Interviewer: The target is a nucleotidyltransferase domain-containing protein from Bacillota: MKFGISGDTLSIIISTLREFAEIKKASVFGSRALGNYKNGSDIDLVVFGPEVTTEIINLLSIKLNEELSLPYYFDVIHYETLDSKELKEHVDTFAKGFYP

The starting binder is a nanobody, numbered sequentially along its chain: EVQLLESGGGEVQPGGSLRLSCAASGFTFGRIIDSWYRQAPGKQREWVSVIFDDGATAYAESVKGRFTISRDNAKNTLYLQMSSLRAEDTAVYYCVRIVLPRGGYVITSPSYWGQGTLVTVKP

This is the structural model for those sequences.
Amino acid sequence: MKFGISGDTLSIIISTLREFAEIKKASVFGSRALGNYKNGSDIDLVVFGPEVTTEIINLLSIKLNEELSLPYYFDVIHYETLDSKELKEHVDTFAKGFYP
Amino acid sequence: EVQLLESGGGEVQPGGSLRLSCAASGFTFGRIIDSWYRQAPGKQREWVSVIFDDGATAYAESVKGRFTISRDNAKNTLYLQMSSLRAEDTAVYYCVRIVLPRGGYVITSPSYWGQGTLVTVKP
């Protein structure tokens, strides 16, 4: 169990990320990175890559939230285009890498 | 649009306690991440604490064990309980709300800042 996520689920997430060559890295942020999450807490993902587009983020989000029937809500953000300095600071300080 | 209004600042003796409040108004669709920041005279703003919508919290090392962040969702109000105050805690304290929109499309996460409330710990 990493981030309160089973190894099988984490493997599915990693395989899904690998479908997008533009995604170079991914990290968990939010409560699951802090370690004080609840069973129903969202899985907050930040993806990295200068070529990641809005369409790629939307497609990834649809796969994780709708197609794969995983029992989690996923929020996906793209680091290079974040508009909140405060969210970037949180990611820089607390996010935990898991991909590649 | 979110609006944030801090209150509860004032003068205290070293070792004293204060409770800051931040009343939020305005409607948002999405998850919220609430934080306190502070800025001492002549210094850059620094992060103090964060609370997520699921209640998870974190603290800057300089305030761990002395400050407690909390939120009353029914009142849409963020709190910072400060204790064992020291001279170096003298600063303007700001509440900040980040909104994470939900959905399967582009996510933007605006940040909203209050105007601040002054805390002065007398030498």

Designer: All structures and binding changes here are computational predictions, not experimental observations.

Interviewer: The binder's Arg31, in CDR1, forms salt bridges with target Asp42, Asp44 and Asp75. With R31K, is the predicted result a stronger or weaker binder?

Designer: Stronger, and this mutant becomes the working design. Lysine keeps those salt bridges, while binder Arg102 gains contact with target Tyr73. Binder Asp53 also comes close to the like-charged target Asp42, so the contacts don't fully explain the gain.

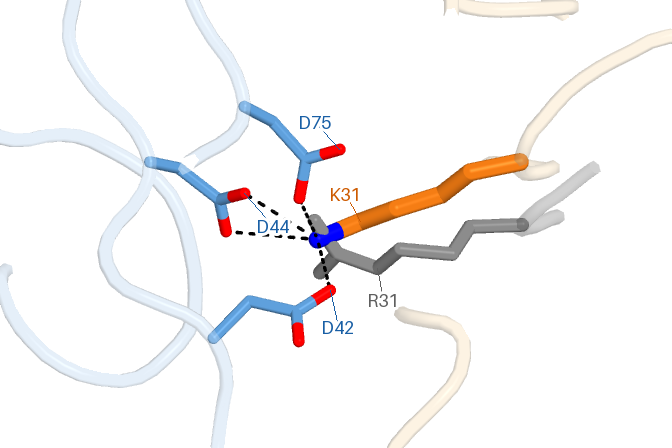
R31K, with the old side chain gray, the new one orange, and target Asp42, Asp44 and Asp75 blue. In every panel, a dashed line is a polar contact in that particular model; the discussion ignores those that don't recur across predictions.

Interviewer: K31Y+R102S replaces that lysine and the CDR3 arginine, which pairs with target Asp42 and Asp75. Is this mutant modelled as a weaker or stronger partner?

Designer: Weaker, it appears, so it is dropped. Tyrosine lies against the aspartates and hydrogen-bonds to target Asp44, but serine hardly reaches them. Removing positive charge from beside this acidic cluster is the likely cost.

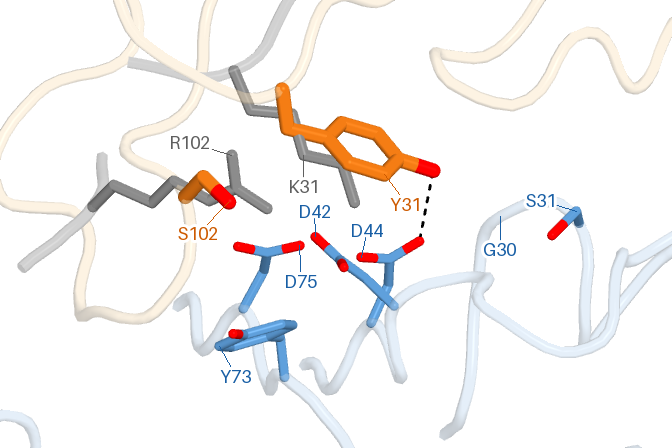
K31Y+R102S with target Asp42, Asp44, Tyr73 and Asp75.

Interviewer: In CDR2, Phe52 rests on target Gly30 and Leu34, and binder Ala56 on target Ser31 and Asn36. Does F52N+A56K improve predicted recognition?

Designer: No, recognition worsens greatly. Lysine adds contacts with target Leu34 and Tyr37 and a hydrogen bond to the Asn36 backbone, but asparagine only grazes the surface. Lost aromatic packing may outweigh those additions, though either substitution could be responsible.

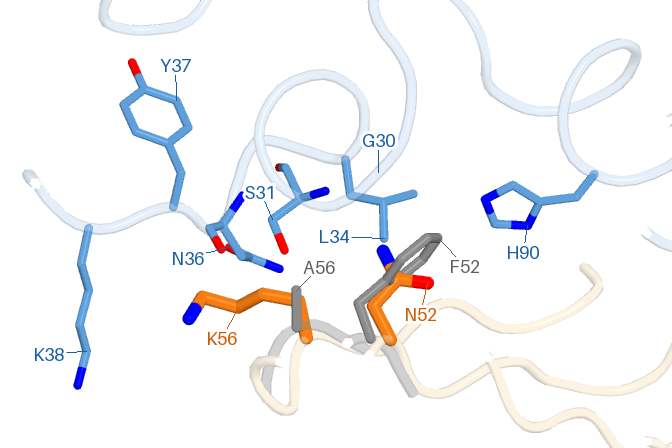
F52N+A56K with target Gly30, Ser31, Leu34, Asn36 and Tyr37.

Interviewer: CDR2's Ala58 touches target Leu34 and Phe94, and CDR3's Leu100 touches target Phe29. After A58K+L100N, is the nanobody expected to bind more or less avidly?

Designer: Far less avidly, so neither is kept. Lysine touches the same residues as alanine, while asparagine loses target Phe29 and just brushes Leu87. Both put polar groups against hydrophobic surface, which plausibly explains the loss.

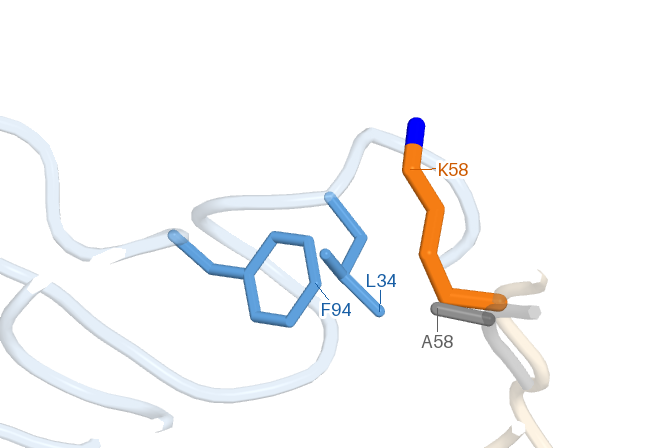
A58K with target Leu34 and Phe94.

Interviewer: S35D+L100M changes CDR1's Ser35, which has no steady target contact, and the same leucine on target Phe29. Does it represent an improvement in computed binding?

Designer: Yes, an improvement, and both join the working design. Aspartate sits against target His90 and hydrogen-bonds to it. Methionine keeps target Phe29 and also reaches Asp75. Adding a polar bond while preserving hydrophobic contact may help, but the credit can't be divided.

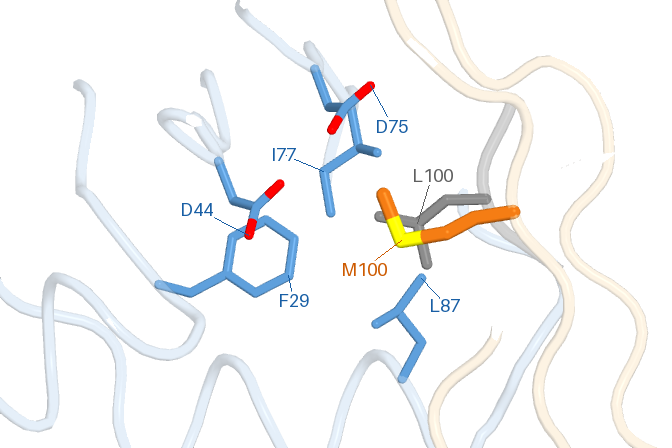
L100M with target Phe29, Asp75, Ile77 and Leu87.

Interviewer: CDR2's Asp54 hydrogen-bonds to target Ser31 and Ser41, with a backbone hydrogen bond to Lys38. Is D54P predicted to bind less well than the working design?

Designer: Yes, much less well. Proline touches target Lys38 but makes none of those bonds, and binder Thr57 loses its backbone bond to target Asn36. With neither a polar side chain nor a backbone NH, proline probably cannot sustain this network.

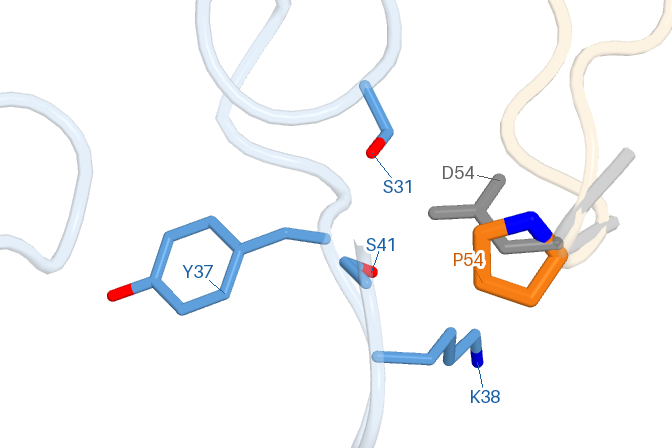
D54P with target Ser31, Tyr37, Lys38 and Ser41.

Interviewer: The binder's own Phe29, in CDR1, has no steady target contact, and CDR3's Pro101 only grazes target Asp75. With F29S+P101I, would you expect a stronger or weaker binder?

Designer: Stronger, and both are carried forward. Neither new residue holds a target contact. However, binder Arg102 gains a salt bridge to target Asp75, and binder Tyr105 gains packing against target Ser61 and Ile62, while binder Met100 and Gly103 lose contacts with target Asp75. The benefit may be indirect, through loop shape.

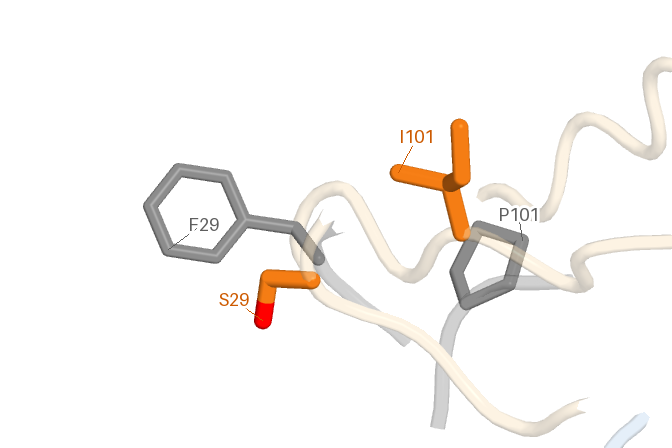
F29S+P101I, with no target residue close enough to be drawn.

Interviewer: Binder Ala56 lies against target Ser31 and Asn36, and binder Met100 against target Phe29. Is A56N+M100N a weaker or stronger partner in the predictions?

Designer: Far weaker, it appears. Binder Asn56 keeps alanine's contacts and bonds to the target's Asn36 backbone, but binder Asn100 loses target Phe29. Both mutants with asparagine at 100 fare badly, suggesting a need for a hydrophobic residue, although neither isolates that substitution.

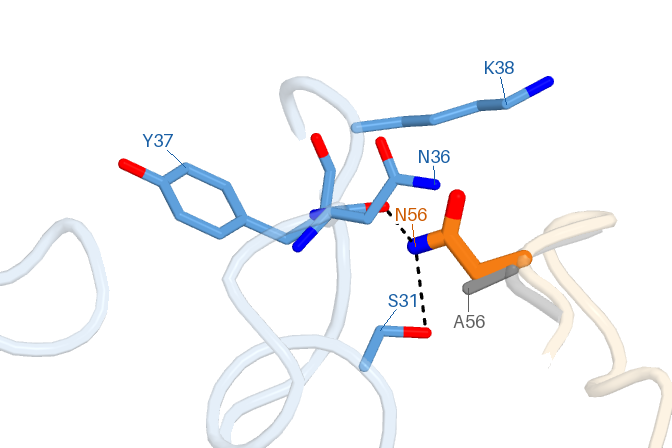
A56N with target Ser31, Asn36, Tyr37 and Lys38.

Interviewer: K31R+D35S restores two starting residues, replacing the lysine at the target's aspartate cluster and the aspartate on target His90. Does it confer improved recognition in the model?

Designer: No, recognition is essentially unaffected, and the working design stays. Arginine makes the same salt bridges, serine loses target His90, and binder Arg45 gains salt bridges to target Glu86 and Glu89. Those may compensate, and either positive residue seems workable at 31.

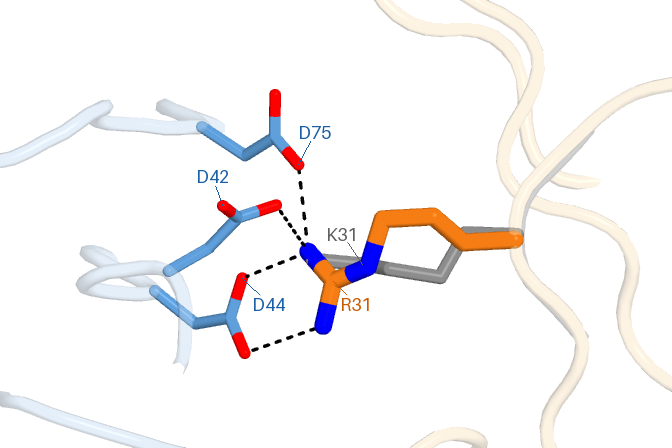
K31R with target Asp42, Asp44 and Asp75.

Interviewer: K31H+D35H puts histidine in place of those same partners of the target's aspartates and His90. Is predicted binding more or less avid?

Designer: Much less avid, it seems. Binder His31 scarcely reaches the aspartates and His35 has no steady contact, while binder Trp47 and Val50 lose their packing against target His90. Histidine is shorter than lysine and mostly uncharged, so it probably serves the acidic cluster poorly.

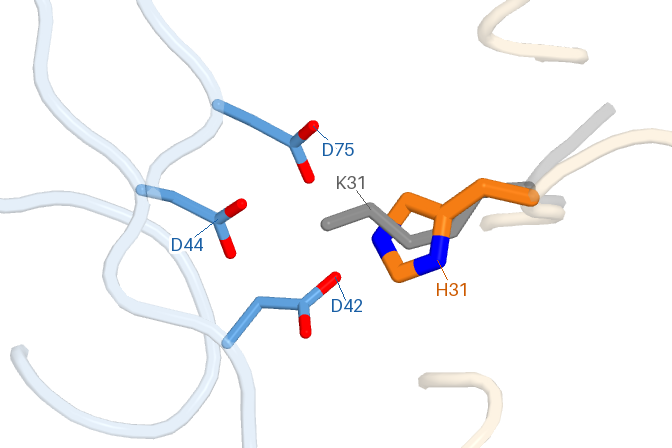
K31H with target Asp42, Asp44 and Asp75.

Interviewer: K31T+S109M replaces the salt-bridging lysine along with CDR3's Ser109, which hydrogen-bonds to target Asp83 through both backbone and side chain. Is that a predicted improvement?

Designer: No, a regression. Threonine makes no steady contact, and methionine trades the bonds to target Asp83 for packing against Leu87. Polar interactions disappear at both sites, and either loss could matter.

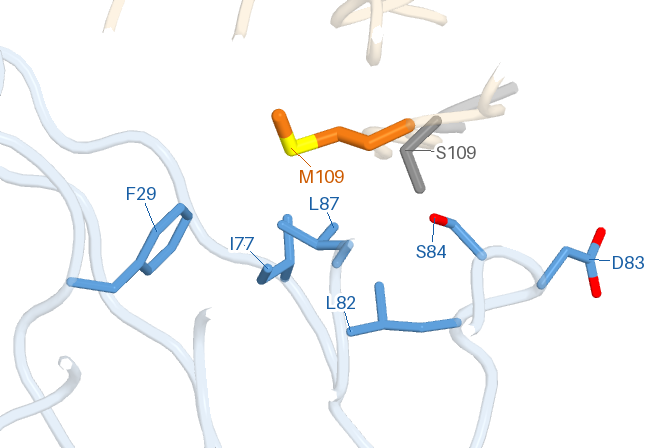
S109M with target Leu82, Asp83, Ser84 and Leu87.

Interviewer: In CDR3, Ile98 rests on target Glu86 and Leu87. Binder Tyr105 lies across target Ser61, Ile62, Asn65, Glu66 and Tyr73, hydrogen-bonding to Glu66. Is I98P+Y105R expected to bind less well than the working design?

Designer: Yes, far less well. Proline makes only glancing contact, and arginine touches target Asn58 instead of the tyrosine's broad patch. Binder Arg102 and Ile107 lose contacts too, suggesting that the pair unsettles much of CDR3.

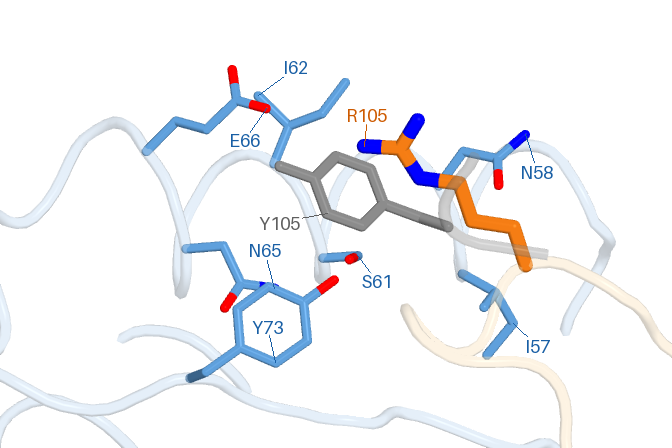
Y105R with target Asn58, Ser61, Ile62, Asn65, Glu66 and Tyr73.

Interviewer: Binder Arg102 pairs with target Asp42 and Asp75 and leans on Tyr73. With R102W alone, would you predict a stronger or weaker binder?

Designer: Weaker. Tryptophan lies against target Asp75 but cannot form salt bridges, and the Tyr73 contact goes. This single substitution suggests that positive charge suits the site better than aromatic bulk.

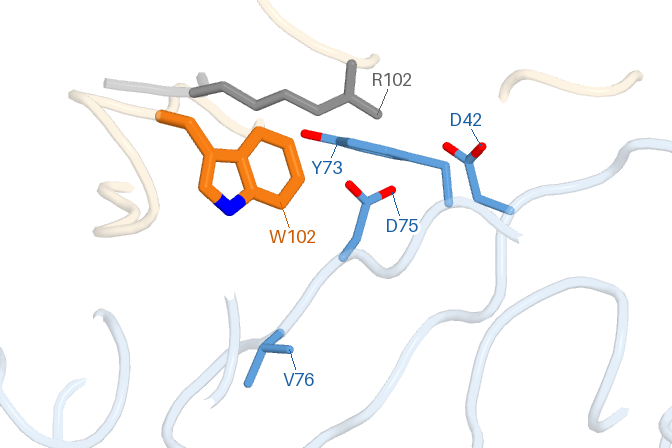
R102W with target Asp42, Tyr73, Asp75 and Val76.

Interviewer: D35S+M100L reverts the aspartate on target His90 and the methionine on target Phe29. Is this mutant computed to be a weaker or stronger partner?

Designer: Apparently neither, so the working design stands. Serine hydrogen-bonds to target His90 here, while leucine only brushes target Leu87. The retained bond may cushion the change, and the earlier advantage of aspartate with methionine seems to depend on the surrounding sequence.

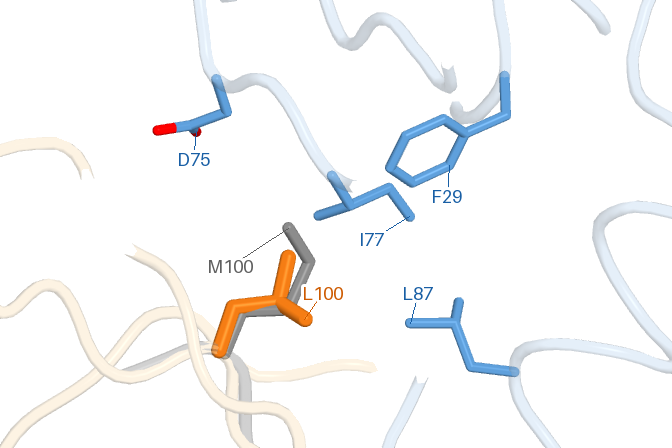
M100L with target Phe29, Asp75, Ile77 and Leu87.

Interviewer: S109F changes only the serine bonded to target Asp83. Does it improve modelled recognition?

Designer: No, recognition worsens sharply. Phenylalanine meets target Ile77, Leu82 and Leu87, but the Asp83 bonds vanish, and binder Asp35, Ile98 and Met100 all lose packing. The ring probably disturbs its neighbours as well as costing the hydrogen bonds, so new hydrophobic contact need not be a net gain.

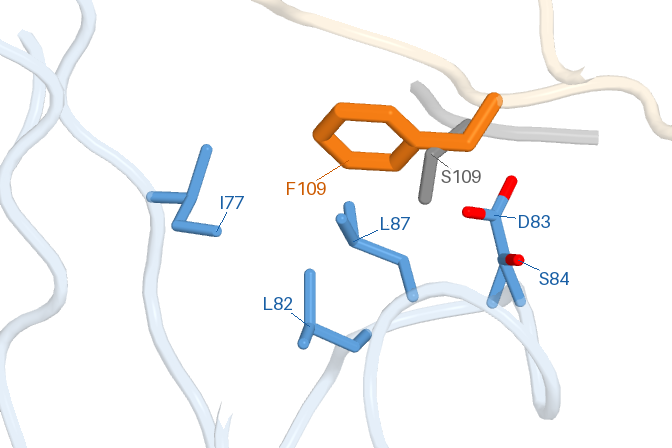
S109F with target Ile77, Leu82, Asp83 and Leu87.

Interviewer: CDR2's Val50 touches target His90, and CDR3's Ile107 touches target Asp75 and Ile77. After V50K+I107S, is binding expected to be more or less avid?

Designer: Less avid, it seems. Lysine still touches target His90, but binder Asp35 and Trp47 lose their hold on it. Serine only skims target Val76 and Ile77. Both disruption around the histidine and lost isoleucine packing could contribute.

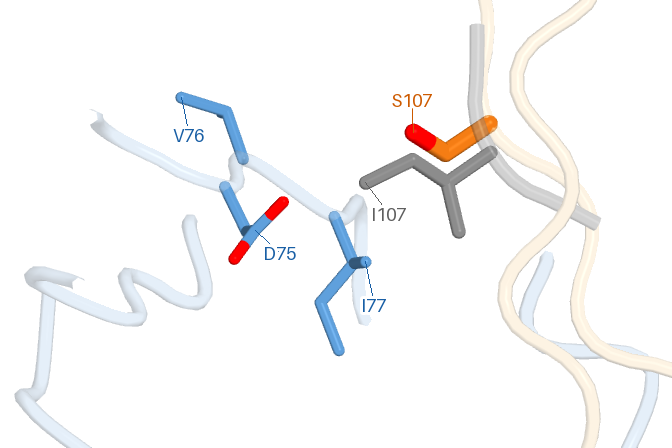
I107S with target Asp75, Val76 and Ile77.

Interviewer: CDR2's Thr57 makes a backbone hydrogen bond to target Asn36. Does T57S represent an improvement in predicted binding?

Designer: No, binding is neither better nor worse, and threonine stays. Serine keeps the same bond, presumably because a backbone interaction has little need of threonine's extra methyl group.

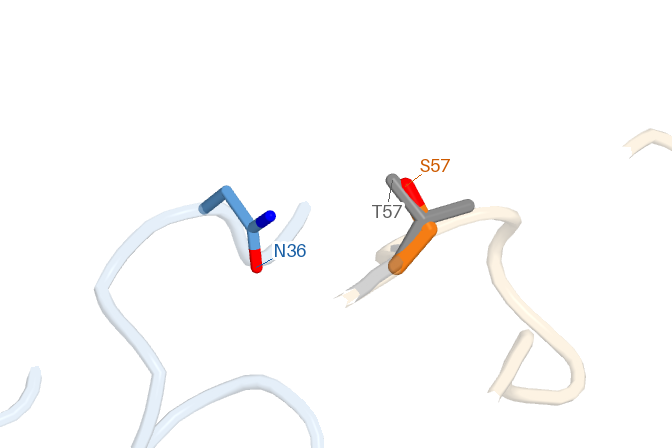
T57S with target Asn36.

Interviewer: Which design comes out best overall?

Designer: The one carrying F29S+R31K+S35D+L100M+P101I. It is predicted to bind far better than the starting nanobody, with a confidently modelled interface: EVQLLESGGGEVQPGGSLRLSCAASGFTSGKIIDDWYRQAPGKQREWVSVIFDDGATAYAESVKGRFTISRDNAKNTLYLQMSSLRAEDTAVYYCVRIVMIRGGYVITSPSYWGQGTLVTVKP

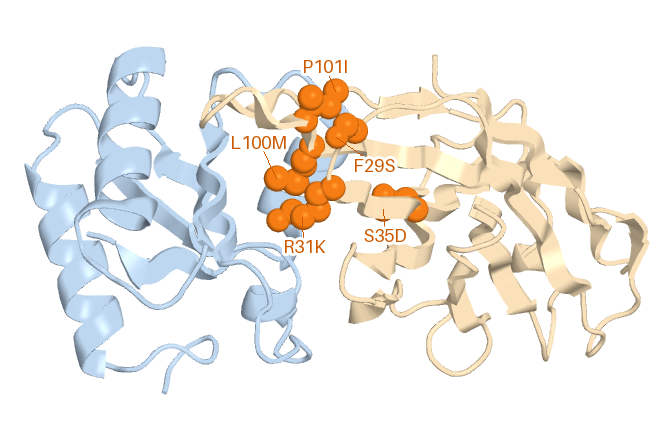
The final complex, with the target pale blue, the binder pale orange and the side chains that differ from the start as orange spheres.

Interviewer: What does this target want from a binder?

Designer: The predictions favor long, positive side chains facing target Asp42, Asp44 and Asp75: lysine or arginine at binder position 31, and arginine at 102. They also favor compact hydrogen-bonding residues, with binder Asp54 at target Ser31 and Ser41, and binder Ser109 at target Asp83. Binder Asp35 bonds to target His90, though serine is tolerated there in the combinations tried, as it is at 57.

Hydrophobic and aromatic packing appears to support these polar contacts. On the binder, that means Val50, Phe52, Ile98, Tyr105 and Ile107, small alanines at 56 and 58, and methionine or leucine at 100. The binder's Tyr37, Trp47, Ser111 and Trp113 also contact the target's stretch from Ser84 to Phe94, but no mutant tests them. Binder Ser29 and Ile101 are favored as a pair, without steady contacts of their own.

The predictions argue against removing the positive charges, putting proline at 54 or adding bulk at 109. With less certainty about individual positions, since those substitutions come in pairs, they also disfavor proline at 98 and polar or charged replacements for the packing residues.